# Shaping a helical minibinder against a DUF2867 protein

The starting design was a 67-residue minibinder that laid its second and third helices across a mostly helical surface of the target, a DUF2867 domain-containing protein from Allobranchiibius. All structures and binding outcomes here were computed, and none was measured experimentally.

Target sequence: MTARTAGRRGGVRRLTGADAEGAGHRATIGDWAQGFAVALAQDDPRSGEQLARAMFEGAPAPVRRLLEAGWRLVLGLRLLPAASDRAIVGWAISSSTDEEVVLTADSRLLTAVKIVRRDGPELIATTSVRYESKWGRLVWPVVLPAHLVIEPYLLGRAARSHRASGAG

Starting design: SERLEELRAIYDYLRRKYGDDSPIVKLFRILLDIFAEARDSDPEASAVIYEGIKDLFRNVERAARAA

Co-folded model of the target and the binder:
Amino acid sequence: MTARTAGRRGGVRRLTGADAEGAGHRATIGDWAQGFAVALAQDDPRSGEQLARAMFEGAPAPVRRLLEAGWRLVLGLRLLPAASDRAIVGWAISSSTDEEVVLTADSRLLTAVKIVRRDGPELIATTSVRYESKWGRLVWPVVLPAHLVIEPYLLGRAARSHRASGAG
Amino acid sequence: SERLEELRAIYDYLRRKYGDDSPIVKLFRILLDIFAEARDSDPEASAVIYEGIKDLFRNVERAARAA
């Protein structure tokens, strides 16, 4: 029997090449980019914005605090209030459609864009960065391994949360 | 498991070197908790996470030696 779809074997995978850079997406900015993908259940009705909220607002409290501290204290990002309906965990929503949400934040060190989107059977999260100073270029690689731990963790949790939610 | 034991050993080493109140130690505590949860719920993601934690530790040690 052939497998039903390639995406049904999914754990989270790191995107490579043009996929990692968010190839063709107009919101992507250009000095550094990385993405992850995971299979999304065919019956998952959630929009890109709902999926992004599942990723970040659904994160365990210690993880959310770590992200906020890293964003505010290490990267210096200017985040909106946590309660703002124009933001997800302080990241400004620059656009939101059924398929995707684009989140932005900036500091003196760098400007960052996060895109959470559905693409066929997959949920995709990408982060792209433009360095605004030489210090941003030096600081980003220091925090990057933490990003590479936390993003796939949250993406996988978000994809699974539809199943848990449906059961409960 | 051997990965979890290794990461606990890294965490214990960082505690001895930097003290419990160090931001580095607090960070790695959270990363260890992330790995433990992922190992139970998403084994493929746990492998990516394990490698990321190891890379972060290598970066911390590299920076410490350069100072």
């Amino acid at each position: 029997m052939t497998a039903r779809t390639a995406g049904r074997r999914g754990g989270v995978r790191r995107l490579t090449g043009a996929d990692a850079e968010g190839a063709g997406h107009r919101a992507t900015i250009g000095d550094w980019a990385q993405g992850f993908a995971v299979a999304l259940a065919q019956d998952d009705p959630r929009s890109g914005e709902q999926l992004a909220r599942a990723m970040f607002e659904g994160a365990p409290a210690p993880v959310r605090r770590l992200l906020e501290a890293g964003w505010r204290l290490v990267l210096g990002l200017r985040l909106l209030p946590a309660a703002s309906d124009r933001a997800i965990v302080g990241w400004a929503i620059s656009s939101s459609t059924d398929e995707e949400v684009v989140l932005t934040a900036d500091s003196r060190l760098l400007t960052a864009v996060k895109i959470v989107r559905r693409d066929g059977p997959e949920l995709i999260a990408t982060t792209s960065v433009r360095y605004e100073s030489k210090w941003g270029r030096l600081v980003w690689p220091v925090v990057l391994p933490a990003h590479l731990v936390i993003e796939p963790y949250l993406l996988g949790r978000a994809a699974r949360s539809h199943r848990a939610s449906g059961a409960g | 498991s051997e990965r979890l034991e290794e990461l606990r050993a890294i965490y214990d080493y960082l505690r001895r070197k930097y003290g419990d109140d160090s931001p580095i130690v607090k960070l790695f505590r959270i990363l260890l908790d992330i790995f433990a949860e992922a190992r139970d719920s998403d084994p493929e993601a746990s492998a990516v996470i394990y490698e990321g934690i190891k890379d972060l530790f290598r970066n911390v040690e590299r920076a410490a030696r350069a100072a």

The binder's leucines and isoleucines covered a nonpolar patch that included target Val63, Leu66, Val149 and Tyr153. Alongside it, binder Glu37 and Asp42 formed salt bridges with target Arg157 and Arg160, while the start of helix 3 met a target loop at Gly11 and Val12. Each variant was made by swapping binder residues in the best design so far, called the reference.

## The nonpolar patch and its borders

I30M/I34N changed two helix 2 residues: Ile30, which rested on target Pro62 and Leu66, and Ile34, which lay against target Val63 and Tyr153. Upon this double swap, the complex was predicted to form far less readily. No reliable pose emerged. Placing a polar amide on a nonpolar surface was a plausible cause, although the two swaps were not separated.

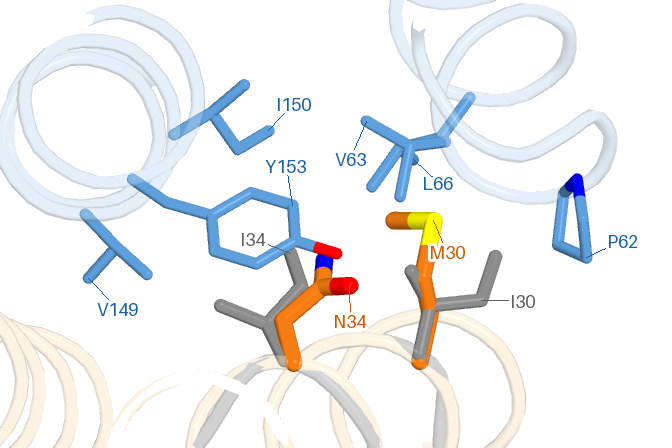
I30M/I34N laid onto the reference pose, with old side chains in gray, new ones in orange and target residues, including Pro62, Val63, Leu66 and Tyr153, in blue. Only one of the repeated predictions is pictured each time, with dashes for its possible hydrogen bonds; the text counts only contacts that most of the models share.

I53M replaced a helix 3 isoleucine that leaned on target Val149. This variant was predicted to bind the target much worse, and its placement was uncertain. Methionine is also nonpolar, so the compact, branched shape of isoleucine may have mattered.

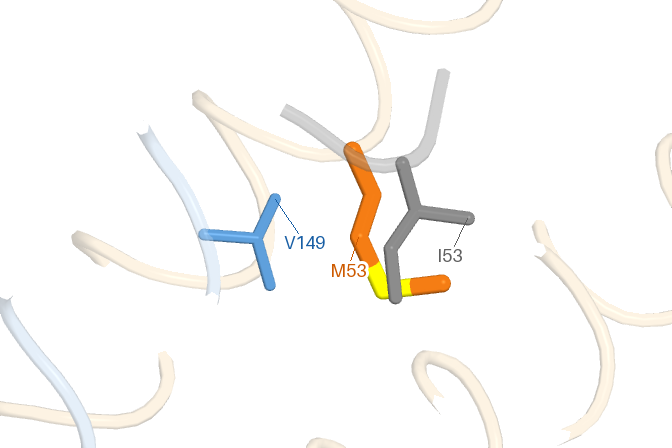
I53M beside target Val149.

D55N removed the charge from a helix 3 aspartate that only grazed target Pro145. The computed change in binding was a decrease. Asn55 sat against Pro145, but the binder took a different pose, and that local contact did not explain the loss.

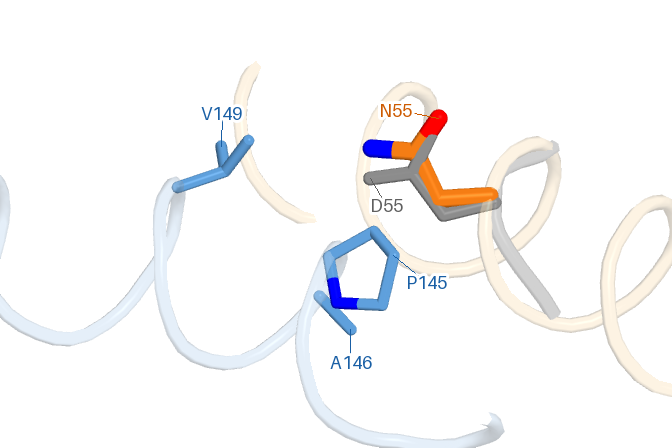
D55N near target Pro145, Ala146 and Val149, with the old binder laid onto the new pose.

I34V shortened the isoleucine that reached target Val63 and Tyr153. With this swap made, the reference was expected to remain the better binder. Val34 kept Tyr153 but lost Val63, suggesting that the extra carbon was useful in this version of the interface.

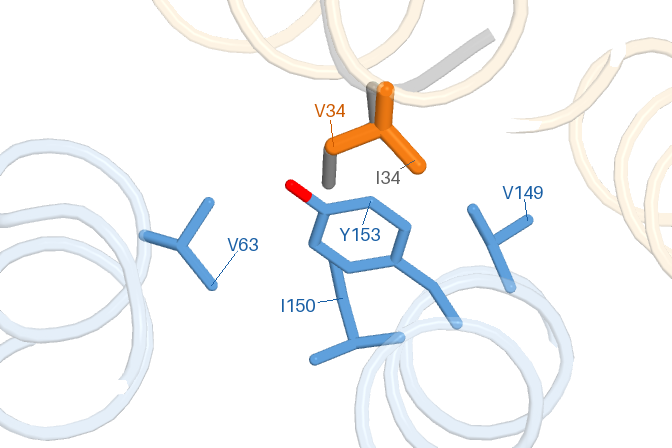
I34V with target Val63, Val149, Ile150 and Tyr153.

I30L moved the branch point of the side chain lying on target Pro62 and Leu66. Applied to the reference, it disfavored predicted binding. Leu30 kept both contacts and added target Val63, but binder Ile34 lost Val63 and binder Ser41 lost its hydrogen bond to target Arg160. The leucine may have gained its contact at a neighbor's expense.

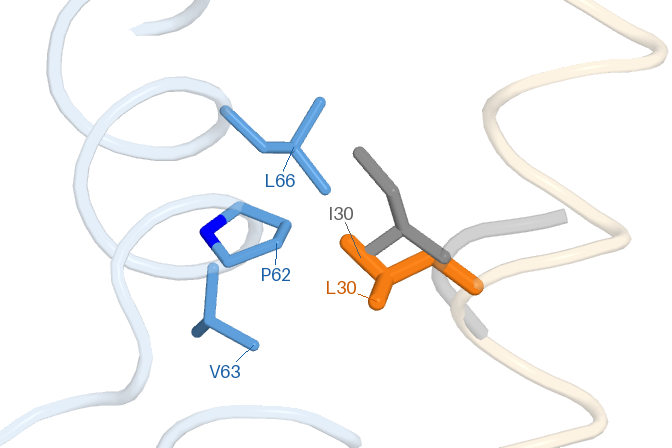
I30L against target Pro62, Val63 and Leu66.

A45Y put a large aromatic ring early in helix 3, where alanine had nestled against target Val12. For this variant, the interface was modelled to bind far worse. There was no dependable pose, probably because the space by the target loop was too tight for tyrosine.

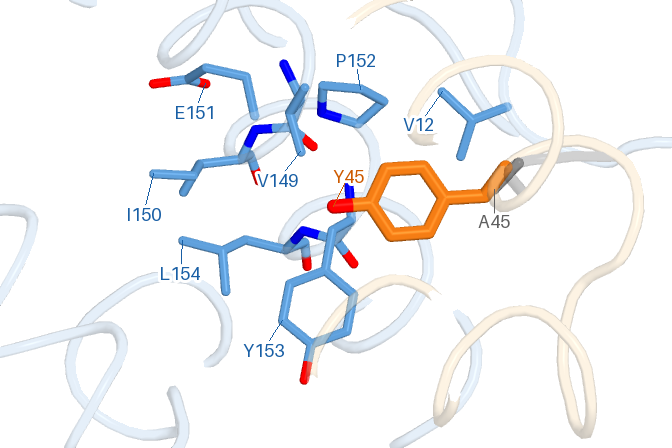
A45Y laid onto the reference pose, near target Val12, Pro152 and Tyr153.

## The connecting loop and helix 3

D42E lengthened the binder loop aspartate that paired with target Arg160. Upon this swap, the modelled complex formed less readily. Glu42 kept the salt bridge and lay against target Gly156 and Arg160, but binder Ser41 lost its hydrogen bond to that arginine. With the charge unchanged, the shorter acid seemed to fit the loop's geometry better.

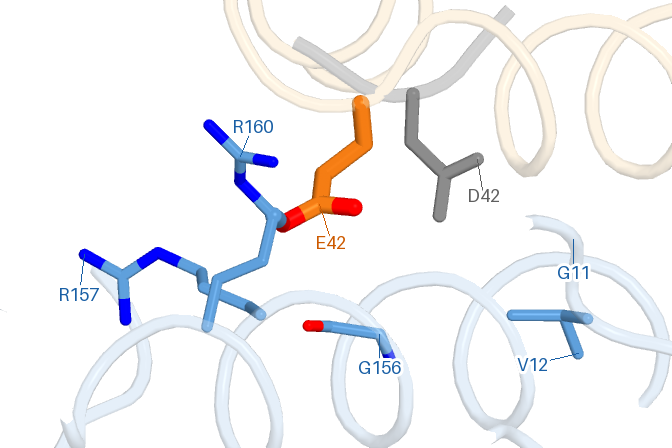
D42E among target Gly11, Val12, Gly156, Arg157 and Arg160.

N59D added a negative charge farther along helix 3, where asparagine brushed target Pro141 and Pro145. The prediction for this variant was much weaker binding, with no trustworthy placement. A carboxylate may have been poorly suited to these nonpolar rings, though such slight contacts hardly explained so large a loss.

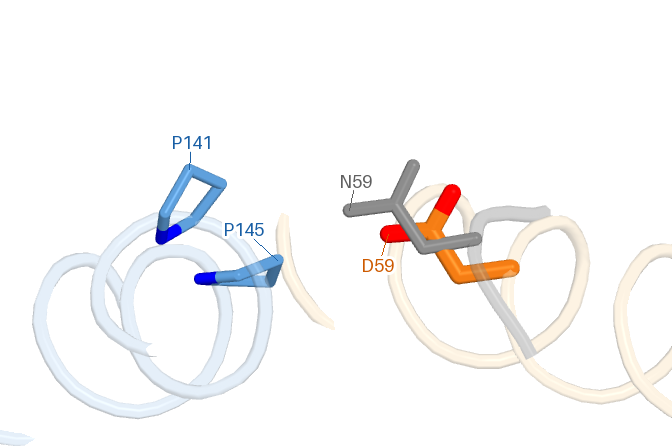
N59D near target Pro141 and Pro145.

E44G removed a helix 3 side chain that touched target Gly11 and hydrogen-bonded to its backbone. The computed change in binding was an increase, and this variant replaced the starting design as the reference. Gly44 only skimmed target Gly11 and Val12, while binder Ser41 now also pressed against target Arg160. Removing the glutamate may have let this end of the binder settle more favorably, outweighing the lost hydrogen bond.

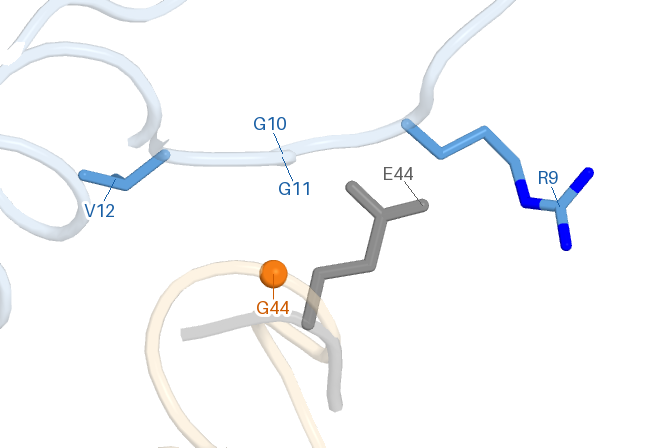
E44G beside target Arg9, Gly10, Gly11 and Val12.

G52R/L56M altered the middle of helix 3, where Gly52 lightly touched target Pro145 and Val149 and Leu56 rested on Pro145. If both swaps were made, the reference was predicted to be the better binder by far. The variant had no reliable pose. Arginine may have crowded the gap left by glycine, but the methionine could also have contributed.

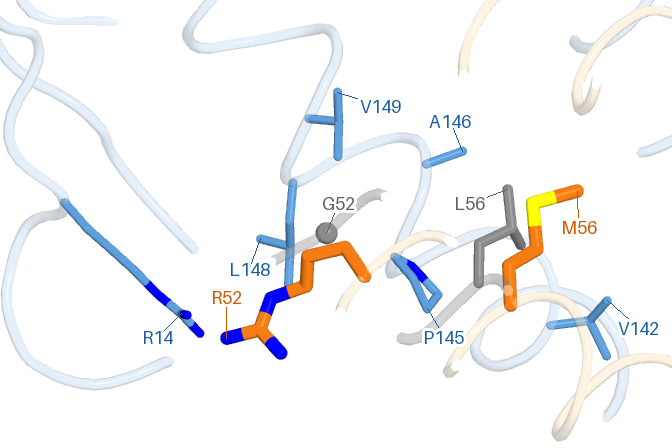
G52R/L56M with target Arg14, Pro145, Leu148 and Val149.

## Around target Pro145 and Val149

L31F enlarged a helix 2 leucine that sat on target Val149. Applied to the reference, it strongly favored predicted binding and was carried forward. Phe31 reached target Leu66, Ala146, Val149 and Ile150, although binder Ile53 lost its contact with Val149. The broad ring probably filled a nonpolar hollow that leucine had only partly occupied.

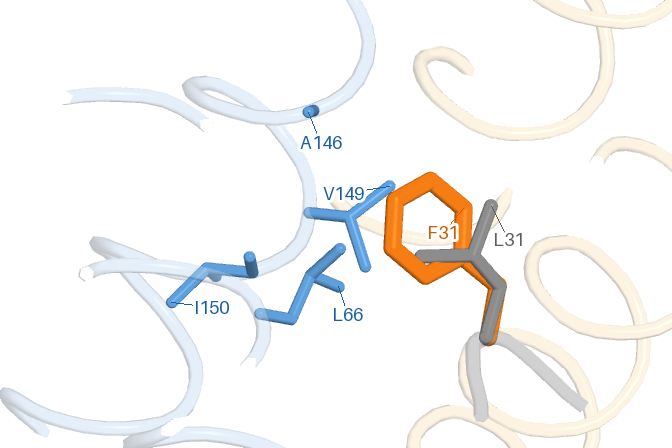
L31F among target Leu66, Ala146, Val149 and Ile150.

N59F put a phenyl ring in place of the asparagine near target Pro141 and Pro145. For this variant, the interface was predicted to bind much worse. Phe59 made only glancing contact with target Pro141 and Val142, and binder Ala45 lost a contact with target Pro152. The ring apparently found nowhere to bury itself, and like aspartate it was a poor substitute for the small, neutral amide.

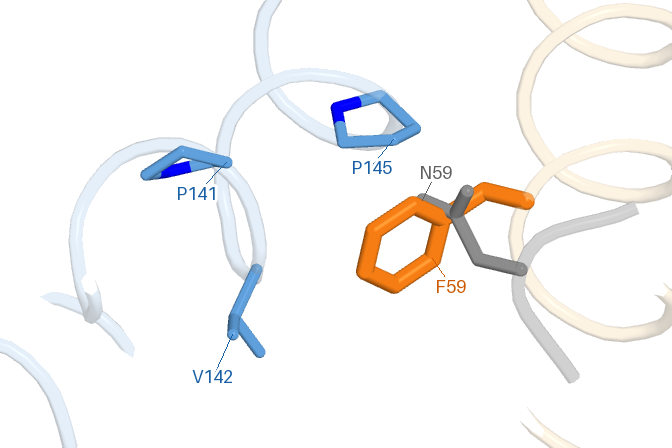
N59F near target Pro141, Val142 and Pro145.

I49A/D55Q trimmed the helix 3 isoleucine lying on target Val149 and Tyr153, and replaced the aspartate that by now rested on target Pro145. Upon these swaps, the complex was predicted to form more readily, and both entered the reference. Ala49 kept only Val149, and Gln55 stayed on Pro145. Binder Val48 gained target Leu148, while binder Ser41 lost its hydrogen bond to target Arg160. A smaller residue at 49 may have helped helix 3 settle, or a neutral one at 55 may have suited the proline. Neither was tested alone, and the earlier D55N result argued against charge removal as a sufficient explanation.

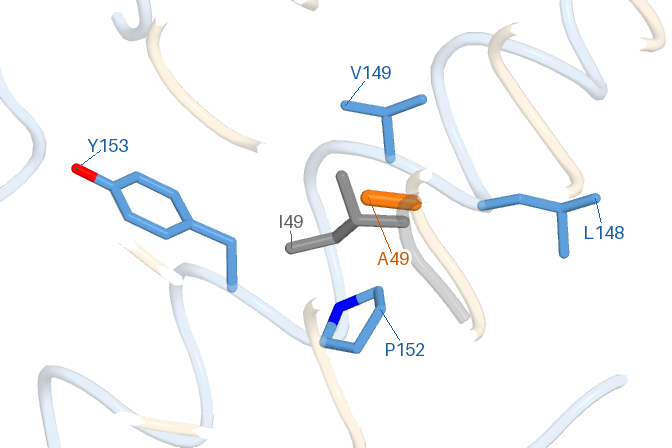
I49A with target Leu148, Val149, Pro152 and Tyr153.

A49P exchanged that new alanine, seated on target Val149, for proline. The variant was expected to bind far more weakly. Pro49 scarcely reached target Leu148 and Val149. Binder Asp42 lost target Val12 and its salt bridge to Arg160, and binder Ala45 lost target Pro152. Gains elsewhere, including a hydrogen bond from Asp42 to the backbone of target Gly11, did not compensate. Proline cannot donate a backbone hydrogen bond and probably distorted helix 3.

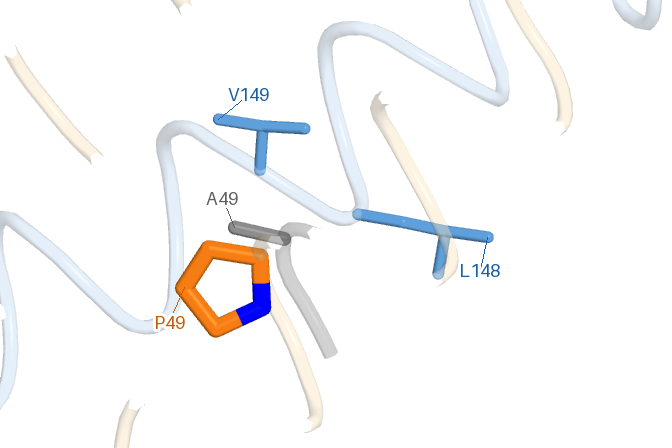
A49P beside target Leu148 and Val149.

## The polar rim and the two helix faces

E37L/G44N replaced Glu37, which lay against target Tyr153, hydrogen-bonded to it and paired with target Arg157, along with Gly44, which grazed target Val12. The computed change in binding was a large decrease, and no pose could be trusted. Leucine could make neither of the glutamate's polar interactions, and asparagine returned bulk to a position where its removal had helped. Either could have been responsible.

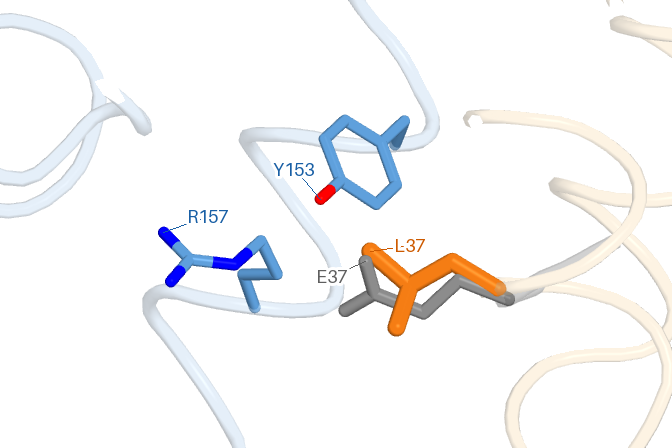
E37L laid onto the reference pose, with target Tyr153 and Arg157.

I30Y/A49V enlarged a residue on each helix: Ile30, on target Leu66, and Ala49, on target Val149. With this pair in place, the reference was expected to remain much the better binder. The pose shifted, bringing Tyr30 to target Ala69 and Val49 to target Pro62, Val63 and Leu66. Binder Ile34 lost target Val63, and binder Asp42 left target Gly11 and Val12. Added bulk at one or both positions may have prevented the earlier fit.

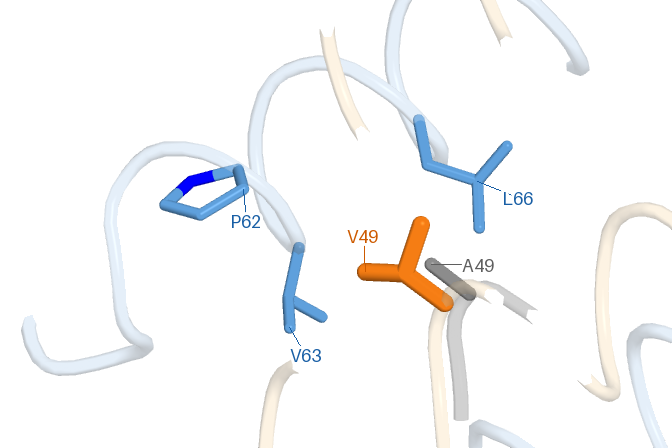
A49V near target Pro62, Val63 and Leu66, with the old binder laid onto the new pose.

G52I/Q55W introduced two large side chains into helix 3, where Gly52 skimmed target Pro145, Leu148 and Val149 and Gln55 lay on Pro145. Applied to the reference, the pair strongly disfavored modelled binding and left the placement unresolved. This echoed G52R/L56M and suggested little room at position 52, though neither variant changed the glycine alone.

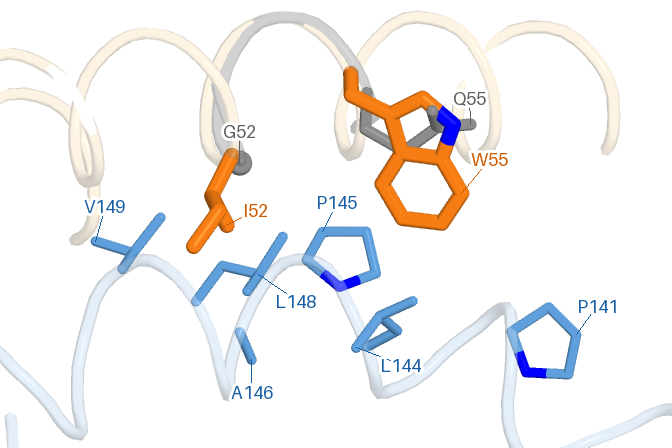
G52I/Q55W with target Pro141, Pro145, Leu148 and Val149.

I34V was tried again, now that Ile34 touched target Val149 as well as Val63 and Tyr153. For this variant, the interface was predicted to bind about as well, and the reference kept its isoleucine. Val34 again lost Val63 but held Val149 and Tyr153. The intervening swaps had perhaps made the Val63 contact less important, so the cost of a swap depended on its surroundings.

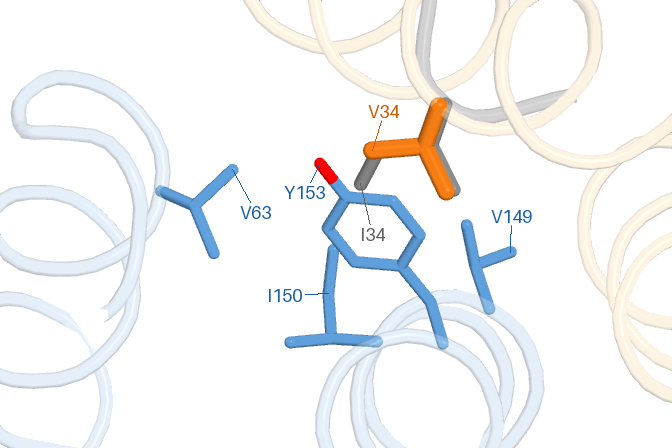
I34V among target Val63, Val149, Ile150 and Tyr153.

P43Q replaced the proline at the start of helix 3, which only just reached target Arg8. Upon this swap, the complex was predicted to form about as readily, and the reference stayed unchanged. Gln43 made no consistent target contact, while binder Ser41 regained its hydrogen bond to target Arg160. The position appeared to contribute little to the interface.

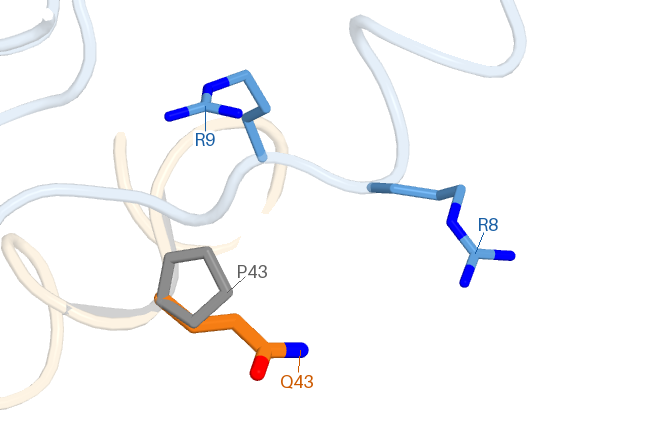
P43Q near target Arg8 and Arg9.

## The interface as a whole

The best design overall carried L31F/E44G/I49A/D55Q. It had a confidently modelled interface and was predicted to bind far better than the starting design.

Final design: SERLEELRAIYDYLRRKYGDDSPIVKLFRIFLDIFAEARDSDPGASAVAYEGIKQLFRNVERAARAA

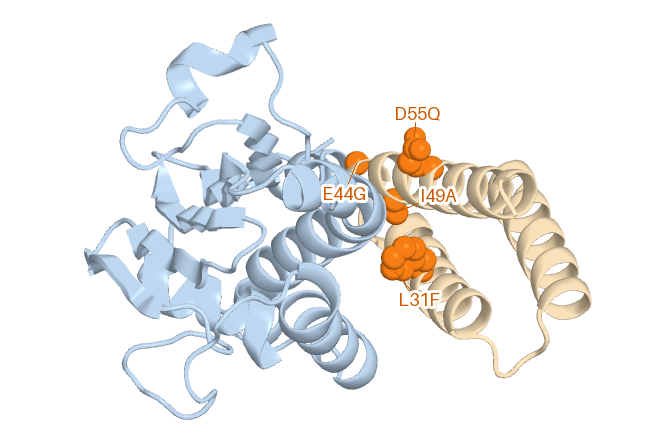
The whole final complex, with the target in pale blue, the binder in pale orange and the side chains that differ from the start as orange spheres.

The predictions favored a binder whose helix 2 covered the target's nonpolar patch with well-fitted side chains. The clearest gain came from phenylalanine at binder position 31, which in the final design lay against target Pro145, Ala146, Val149 and Ile150. Binder Leu27 and Ile30 covered target Leu66, and position 34 suited a branched nonpolar residue, with valine matching isoleucine only in the later design. At the rim, the favored design kept two acids: Glu37 for target Tyr153 and Arg157, and the shorter Asp42 for target Arg160 and the backbone of Val12.

On helix 3, the predictions favored small residues facing the target, namely Gly44, Ala45, Ala49 and Gly52, although the evidence for Ala49 over isoleucine and for Gly52 came from paired swaps. Around them, binder Val48 met target Phe36, Leu148 and Pro152, binder Glu51 paired with target Arg14, and binder Gln55 and Leu56 rested on target Pro145. Binder Ile53 and Asn59 were best left alone despite having little direct contact. The predictions argued against proline within helix 3, against bulk at position 45 and probably 52, and against assuming that a similar side chain or an extra contact would improve the fit.